Side-chain swaps in a minibinder against the flagellar secretion chaperone FliS

The site on FliS from Bacillota posed a problem of mixed chemistry: a binder had to cover aliphatic and aromatic side chains spread across neighbouring helices while accommodating the charged and polar residues among them. All structures and changes in binding described here came from computation, and none was checked by experiment.

Target sequence: MSVYNPYQQYKQTQISTASQGSLILMLYDAALRNLRIAIESVNHKKGNDAHNALLRAQDIVSELNIAPNMEAGDIAQNLRKLYTYMYTRLVEANVKKDAQIIEEVLGLMSGLQEAWAGIIRKQKSIPVQGGYDGGI

Starting minibinder, 65 residues: MLTLEEAAEVYRGLVRQFAERLRGNPGGDEIERAAERAERREFSSIPEVFDALAEFLRELAEYLR

Here is the predicted structure of the unmutated complex.
């Protein structure tokens, strides 16, 4: 359960001290970990393990869409469309047990994580997920 | 389902929205020029759109220092 949704565990432990950017990066880490598990599981014909890892990754992508940002900013609205694309690809990967689709999404999320990490470390005032209360 | 054209429109919107939010920031002129280059990108696949966005955000981070 706690490994399954690390955002909830992270939020519980870090809410008084952590920035929204740190929460977002932790969600990316968790999603990537589950995608790697899913790829390995598909490659070793472990369908149940692949299914569970993909469901965990899908849930984490859904959290990126909604949980820390309850209001739609213009940036958040556009990011939501990209996260929805990734979610949909993971659903297809799960139906087909297609490791190539999982690898596609892993690559997309890895690139975005690296980019977000650079911004968050250098300028916390930039909205990562369209949070307006977090400032500029 | 997100089409390639829709993904490209999302990308261009994000590029403009980030540049607008950072106008007046130290490095904002460089960010504006980066946004102008990024908006001219053409894509042959949705993964290419995601890669271009990641590249823009990394470039943005360079100018925020």
């Amino acid at each position: 359960m706690s490994v399954y949704n690390p955002y909830q565990q992270y939020k519980q432990t870090q809410i008084s001290t952590a920035s929204q950017g740190s929460l977002i990066l932790m969600l990316y880490d968790a999603a990537l970990r589950n995608l790697r598990i899913a790829i390995e599981s598909v490659n070793h014909k472990k369908g149940n393990d692949a299914h569970n890892a993909l469901l965990r990754a899908q849930d984490i992508v859904s959290e990126l869409n909604i949980a820390p940002n309850m209001e739609a900013g213009d940036i958040a609205q556009n990011l939501r469309k990209l996260y929805t694309y990734m979610y949909t690809r993971l659903v297809e990967a799960n139906v087909k047990k297609d490791a190539q689709i999982i690898e596609e999404v892993l690559g997309l999320m890895s690139g975005l994580q690296e980019a977000w990490a650079g911004i968050i470390r250098k300028q916390k005032s930039i909205p990562v997920q369209g949070g307006y209360d977090g400032g500029i | 389902m997100l089409t390639l054209e829709e993904a490209a429109e999302v990308y261009r919107g994000l590029v403009r929205q980030f540049a607008e939010r950072l106008r007046g920031n130290p490095g904002g002129d460089e960010i504006e020029r980066a946004a102008e280059r990024a908006e001219r990108r053409e894509f042959s696949s949705i993964p290419e759109v995601f890669d271009a966005l990641a590249e823009f955000l990394r470039e943005l981070a360079e100018y925020l220092r």

The binder met FliS mainly through its first and third helices. Each candidate was made from, and compared with, the best design up to that point, called the reference. All swaps were in the binder.

Leu53Ala/Arg65Gln was predicted to be deleterious. Leu53 in helix 3 had rested against target Leu112, which alanine no longer reached, and binder Phe18 lost target Trp116. Terminal Gln65 only grazed target Lys122, so lost hydrophobic packing was the likelier cause.

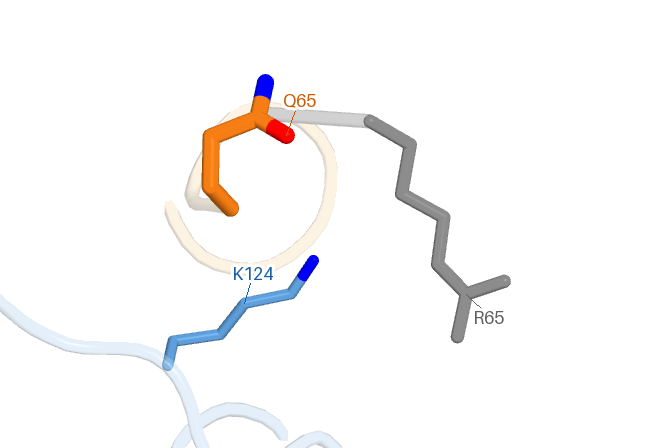
Arg65Gln near target Lys124, with the old binder laid onto the new pose, the old side chain gray, the new one orange and target residues blue. The close-ups each come from a single predicted structure, whose polar contacts are dashed; the description keeps to bonds found in a majority of the models.

With Tyr11Met/Leu22His, predicted affinity was higher, and this candidate became the reference. Neither new helix 1 residue held a steady target contact, and position 22 gave up target Ile126. Binder Leu14 gained target Leu82, while binder Leu64 moved from target Gln123 and Ile126 to Lys122. The benefit may have been indirect and could not be assigned to either swap.

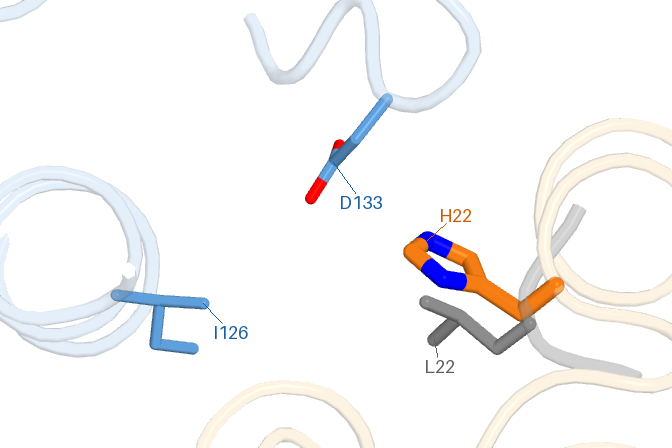
Leu22His, shown with target Ile126 and Asp133.

Glu62Asn was predicted to be neutral and was not kept. Both side chains at this helix 3 position merely brushed target Lys122, suggesting that the negative charge had contributed little.

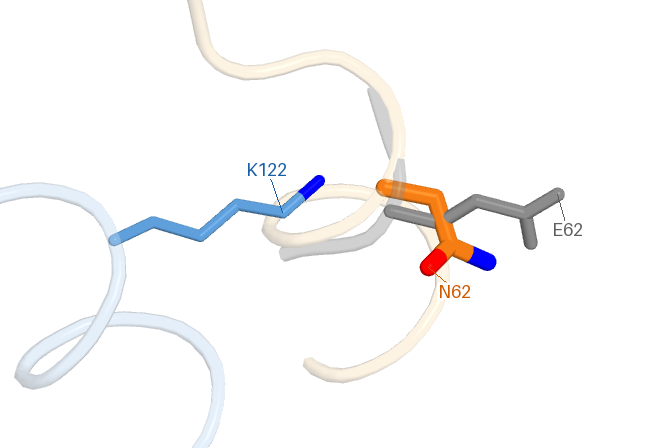
Glu62Asn beside target Lys122.

Gln17Asn was expected to hurt greatly. In helix 1, Gln17 had lain against target Asp74 and Ile75 and hydrogen-bonded to Asn78 and the Ile75 backbone. Asparagine kept only the Ile75 packing, probably because its amide, one methylene shorter in reach, could not meet the same partners.

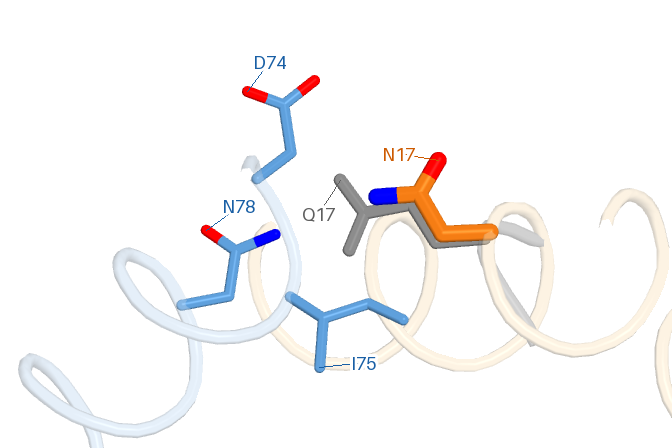
Gln17Asn with target Asp74, Ile75 and Asn78.

Leu2Tyr/His22Glu left predicted affinity about the same, and the reference stood. In the N-terminal loop, Tyr2 retained leucine's contact with target Tyr85 and added packing against target Lys81 and a hydrogen bond to its backbone. Binder position 22 stayed unengaged. The added contacts brought no evident net gain.

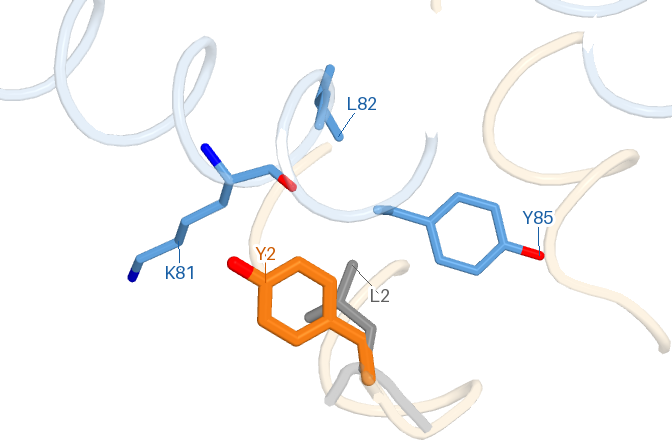
Leu2Tyr with target Lys81, Leu82 and Tyr85.

Val10Trp/Asn25Tyr was predicted to be severely damaging, and the binder could not be placed reliably. Val10 in helix 1 had fitted against target Asn78, Lys81 and Leu82, whereas loop residue Asn25 had no stable partner. Crowding by the large indole was a plausible cause, though the swaps were not separated.

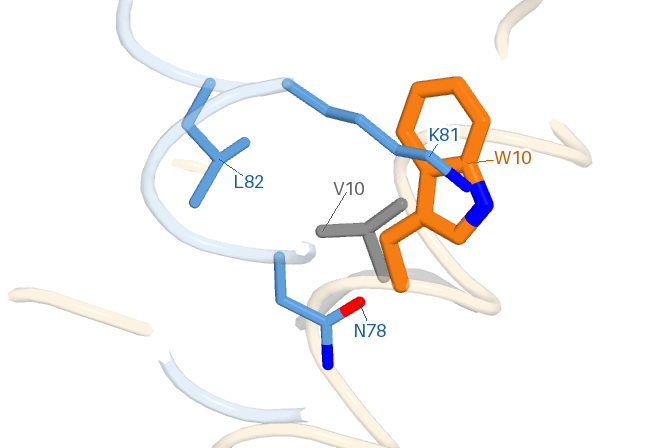
Val10Trp with target Asn78, Lys81 and Leu82.

Val10Thr was predicted to be beneficial and was carried forward. Threonine touched the same target residues, Asn78, Lys81 and Leu82, so the contacts alone did not explain the gain. It preserved valine's size and branching, and its hydroxyl may have suited these partly polar surroundings.

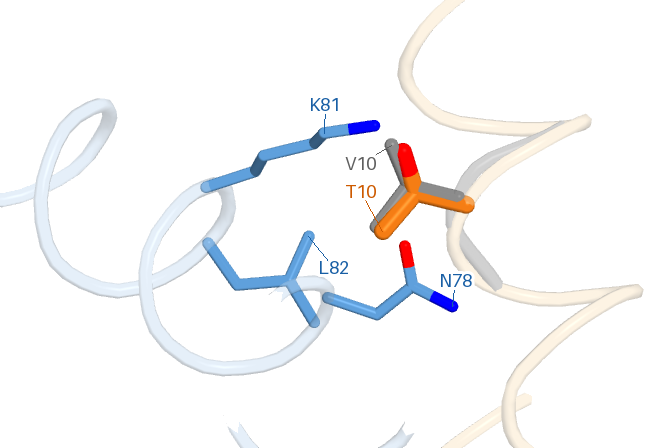
Val10Thr with target Asn78, Lys81 and Leu82.

Leu2Met/Arg58Lys was expected to help, and both swaps entered the reference. Flexible Met2 reached target Lys81 and Leu82 as well as Tyr85. In helix 3, Lys58 kept arginine's contact with target Ala115 and added packing and a salt bridge with Glu114. The broader packing, the charge pairing or both could have been responsible.

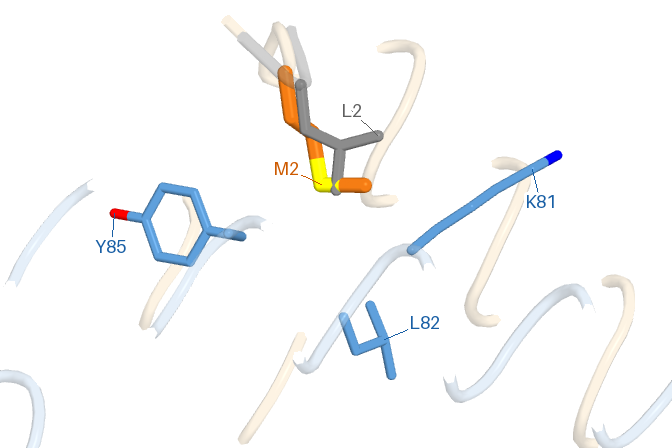
Leu2Met with target Lys81, Leu82 and Tyr85.

Predicted affinity was far lower for Phe18Gln/Arg65Asn, which yielded no dependable binding geometry. Phe18 in helix 1 had contacted target Glu71, Ile75 and Trp116, while Arg65 scarcely met the target. A polar amide was probably a poor substitute for the ring against this largely hydrophobic patch.

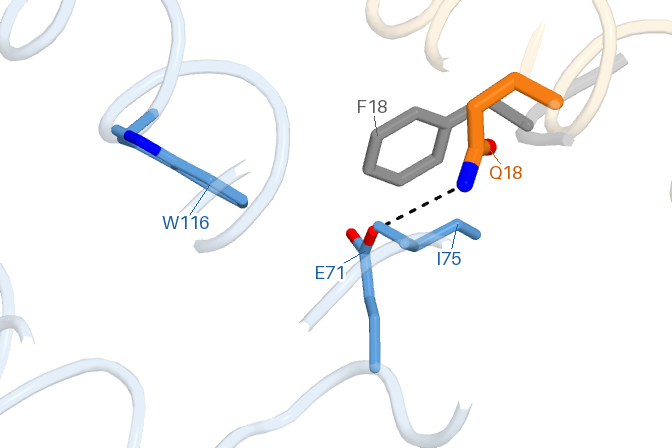
Phe18Gln with target Glu71, Ile75 and Trp116.

Leu14Ile/Leu57Val was predicted to be deleterious. In helix 1, Ile14 kept target Asn78 and Leu79 but lost Ile75 and Leu82; in helix 3, Val57 kept all of leucine's partners. Binder Gln17 also lost its hydrogen bond to target Asn78, and binder Leu64 left target Ile119 and Lys122. Branching nearer the backbone may have loosened the fit at either position.

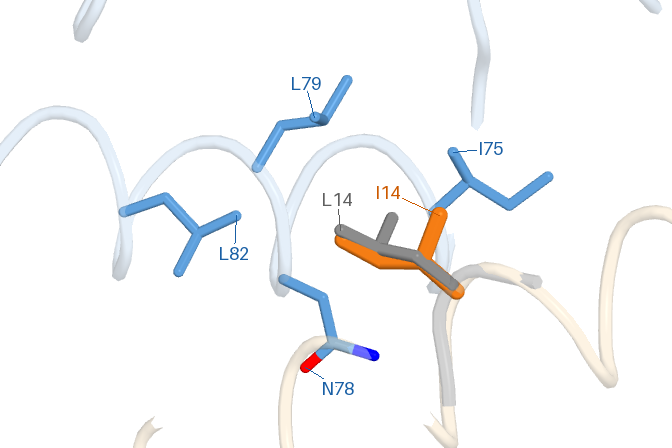
Leu14Ile with target Ile75, Asn78, Leu79 and Leu82.

Gln17Tyr/Arg65Gly was predicted to be tolerated but was not adopted. Tyr17 held only target Ile75, Gly65 made no steady contact, and binder Met1 and Phe18 lost packing. However, the backbone of binder Thr10 now hydrogen-bonded to target Asn78, and binder Leu64 gained target Gln123. These gains, or tyrosine's larger surface, may have supplied compensation that asparagine had not.

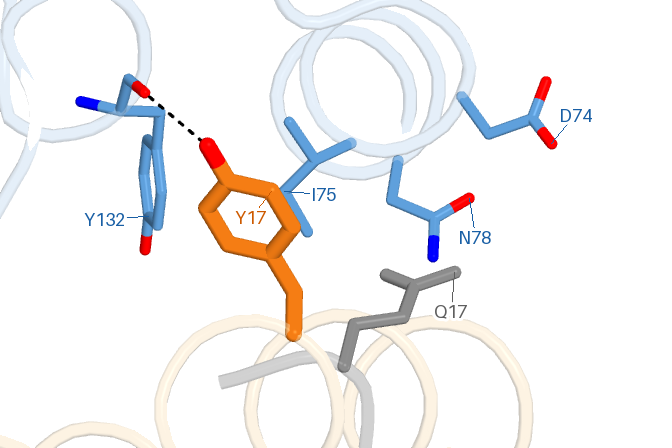
Gln17Tyr with target Asp74, Ile75, Asn78 and Tyr132.

The single swap Ile46Lys was expected to hurt severely. This helix 3 position still touched target Tyr85, but binder Met1 lost target Thr88 and binder Pro47 lost target Leu108. The cost of putting a charge into hydrophobic packing probably exceeded what these modest losses suggested.

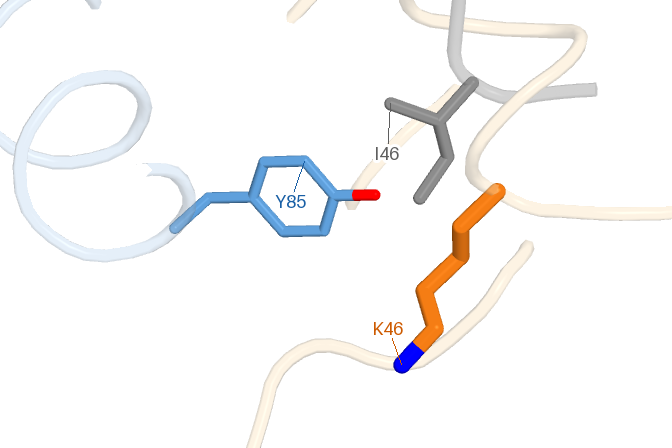
Ile46Lys beside target Tyr85.

For Met1His/Gln17Tyr, predicted affinity was lower. N-terminal His1 lost methionine's contacts with target Tyr85 and Thr88, while Tyr17 lay against target Ile75 and Val128 without glutamine's hydrogen bond. Binder Arg21 also lost its salt bridge to target Glu71. The earlier tolerance of Tyr17 pointed toward His1 or the combination, although that earlier candidate had also lost the Met1 contacts.

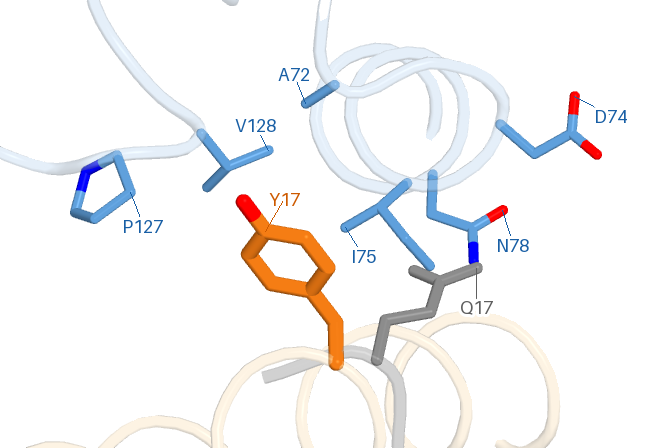
Gln17Tyr with target residues including Asp74, Ile75, Asn78 and Val128.

Arg21Leu/Arg65Trp was predicted to be neutral, leaving the reference unchanged. In helix 1, Leu21 gave up the salt bridge to target Glu71 and only skimmed Ile75, while Trp65 remained marginal to target Lys122. The bridge seemed dispensable, as ion pairs exposed to water often are.

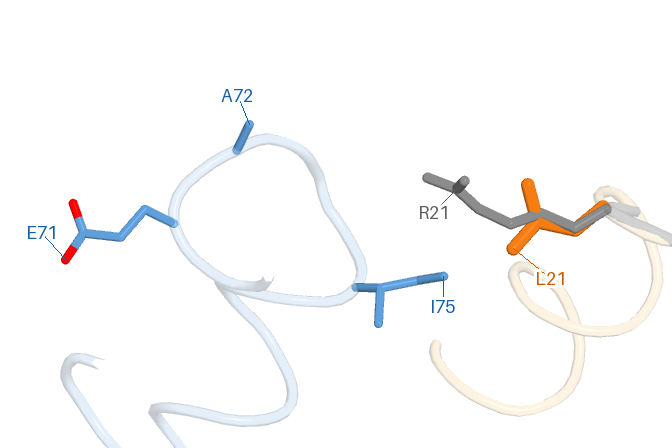
Arg21Leu with target Glu71, Ala72 and Ile75.

Gly13Asn/Leu57Trp was predicted to be highly damaging. Trp57 added target Leu79 and Leu112 to leucine's partners Ala115, Trp116 and Ile119, but binder Phe18 lost target Trp116. Asn13 in helix 1, like glycine, hardly met target Asn78. The indole may have overfilled the interface, though a cost from Asn13 could not be excluded.

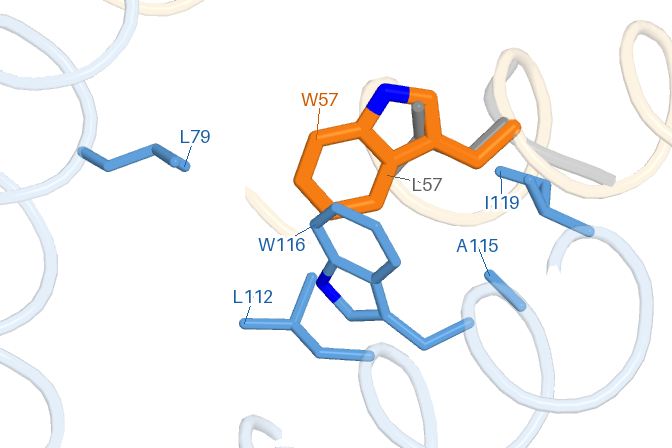
Leu57Trp with target Leu79, Leu112, Ala115, Trp116 and Ile119.

Phe18Val/Arg21His was expected neither to help nor to hurt and was set aside. Val18 kept target Ile75 but lost Glu71 and Trp116, and His21 formed no salt bridge. Binder Val18 and Leu60 picked up the target's terminal Ile136, while other packing against target Ile75 and Ile119 fell away. A smaller hydrophobic residue thus appeared sufficient at position 18 in this setting.

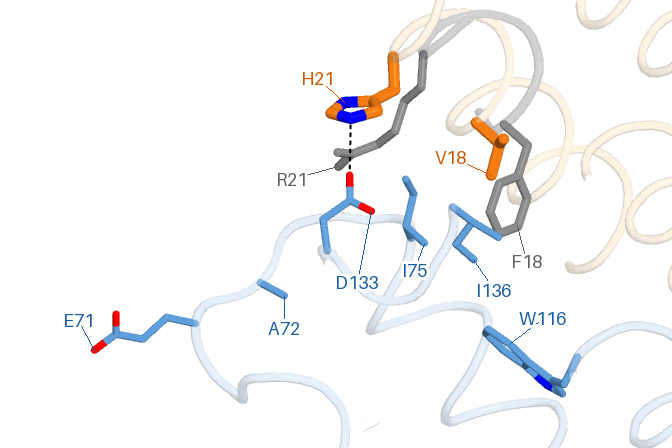
Phe18Val/Arg21His with target residues including Glu71, Ile75, Trp116 and Ile136.

Phe50Leu/Ala61Val gave much lower predicted affinity and no trustworthy model of the complex. In helix 3, Phe50 had spanned target Leu82, Tyr85, Met86, Leu108 and Leu112, and Ala61 had sat against target Gly118 and Ile119. Leucine may have underfilled the former site, valine may have crowded the latter, or both.

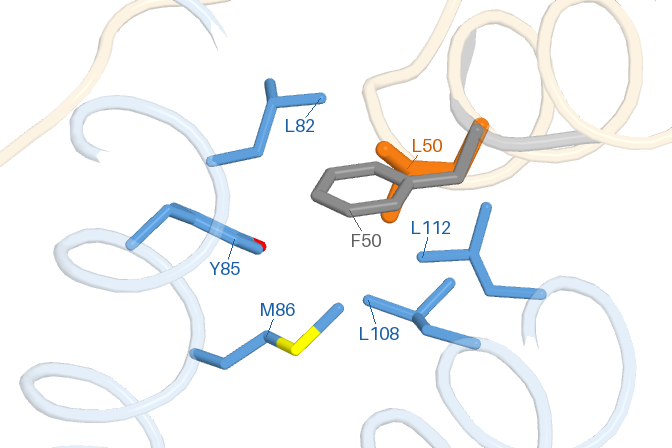
Phe50Leu, with the variant laid onto the earlier design's pose, among target Leu82, Tyr85, Met86, Leu108 and Leu112.

Met2Tyr/Phe18Ala was predicted to be strongly deleterious, and the binder's placement became uncertain. Tyrosine had been tolerated at position 2 in an earlier background, so suspicion fell on Ala18. Its methyl group was probably too small to cover target Ile75 as phenylalanine and valine had.

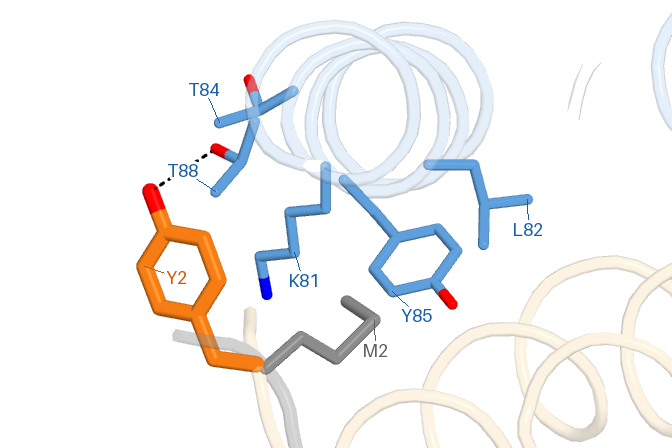
Met2Tyr with target Lys81, Leu82, Thr84, Tyr85 and Thr88.

Glu32Arg/Arg65Asp was predicted to be neutral and was not retained. Position 32 in helix 2 stayed out of the interface. Asp65 formed a salt bridge with target Lys122, which arginine had only grazed, but an ion pair at a presumably mobile chain end seemed to add little.

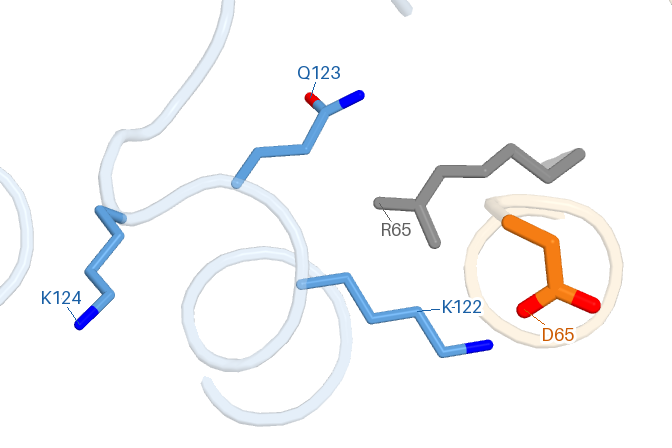
Arg65Asp with target Lys122, Gln123 and Lys124.

The best design overall carried Leu2Met/Val10Thr/Tyr11Met/Leu22His/Arg58Lys. Its predicted affinity was far higher than that of the starting design, and its interface was modelled with confidence.

Final sequence: MMTLEEAAETMRGLVRQFAERHRGNPGGDEIERAAERAERREFSSIPEVFDALAEFLKELAEYLR

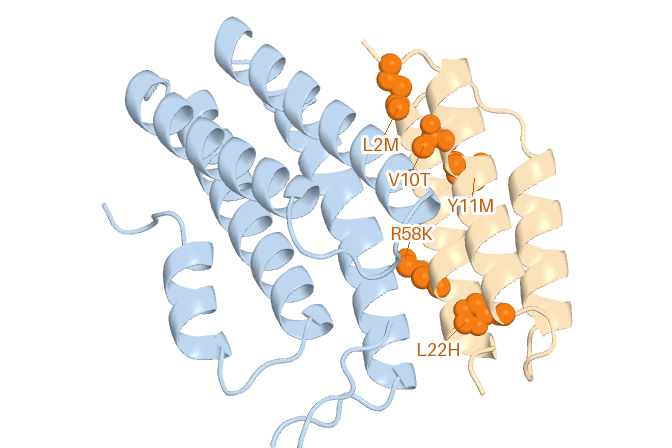
The whole final complex, with the target pale blue, the binder pale orange and side chains that differ from the start as orange spheres.

The predictions favored a closely fitted hydrophobic face built from binder Leu14, Phe18, Ile46, Phe50, Leu53, Leu57 and Ala61, covering the target from Ile75 to Met86 and from Leu108 to Ile119, although much of this evidence came from paired swaps. Beside that face, they favored a compact threonine at binder position 10 and a glutamine at 17 long enough to reach target Asn78. Met2 with Lys58, and Met11 with His22, were favored as pairs, whereas binder positions 21, 32, 62 and 65 appeared permissive. The predictions disfavored lysine at 46 and asparagine at 17, along with candidates that placed tryptophan at 10 or 57, put a polar or very small residue at 18, or trimmed the hydrophobic side chains of helix 3.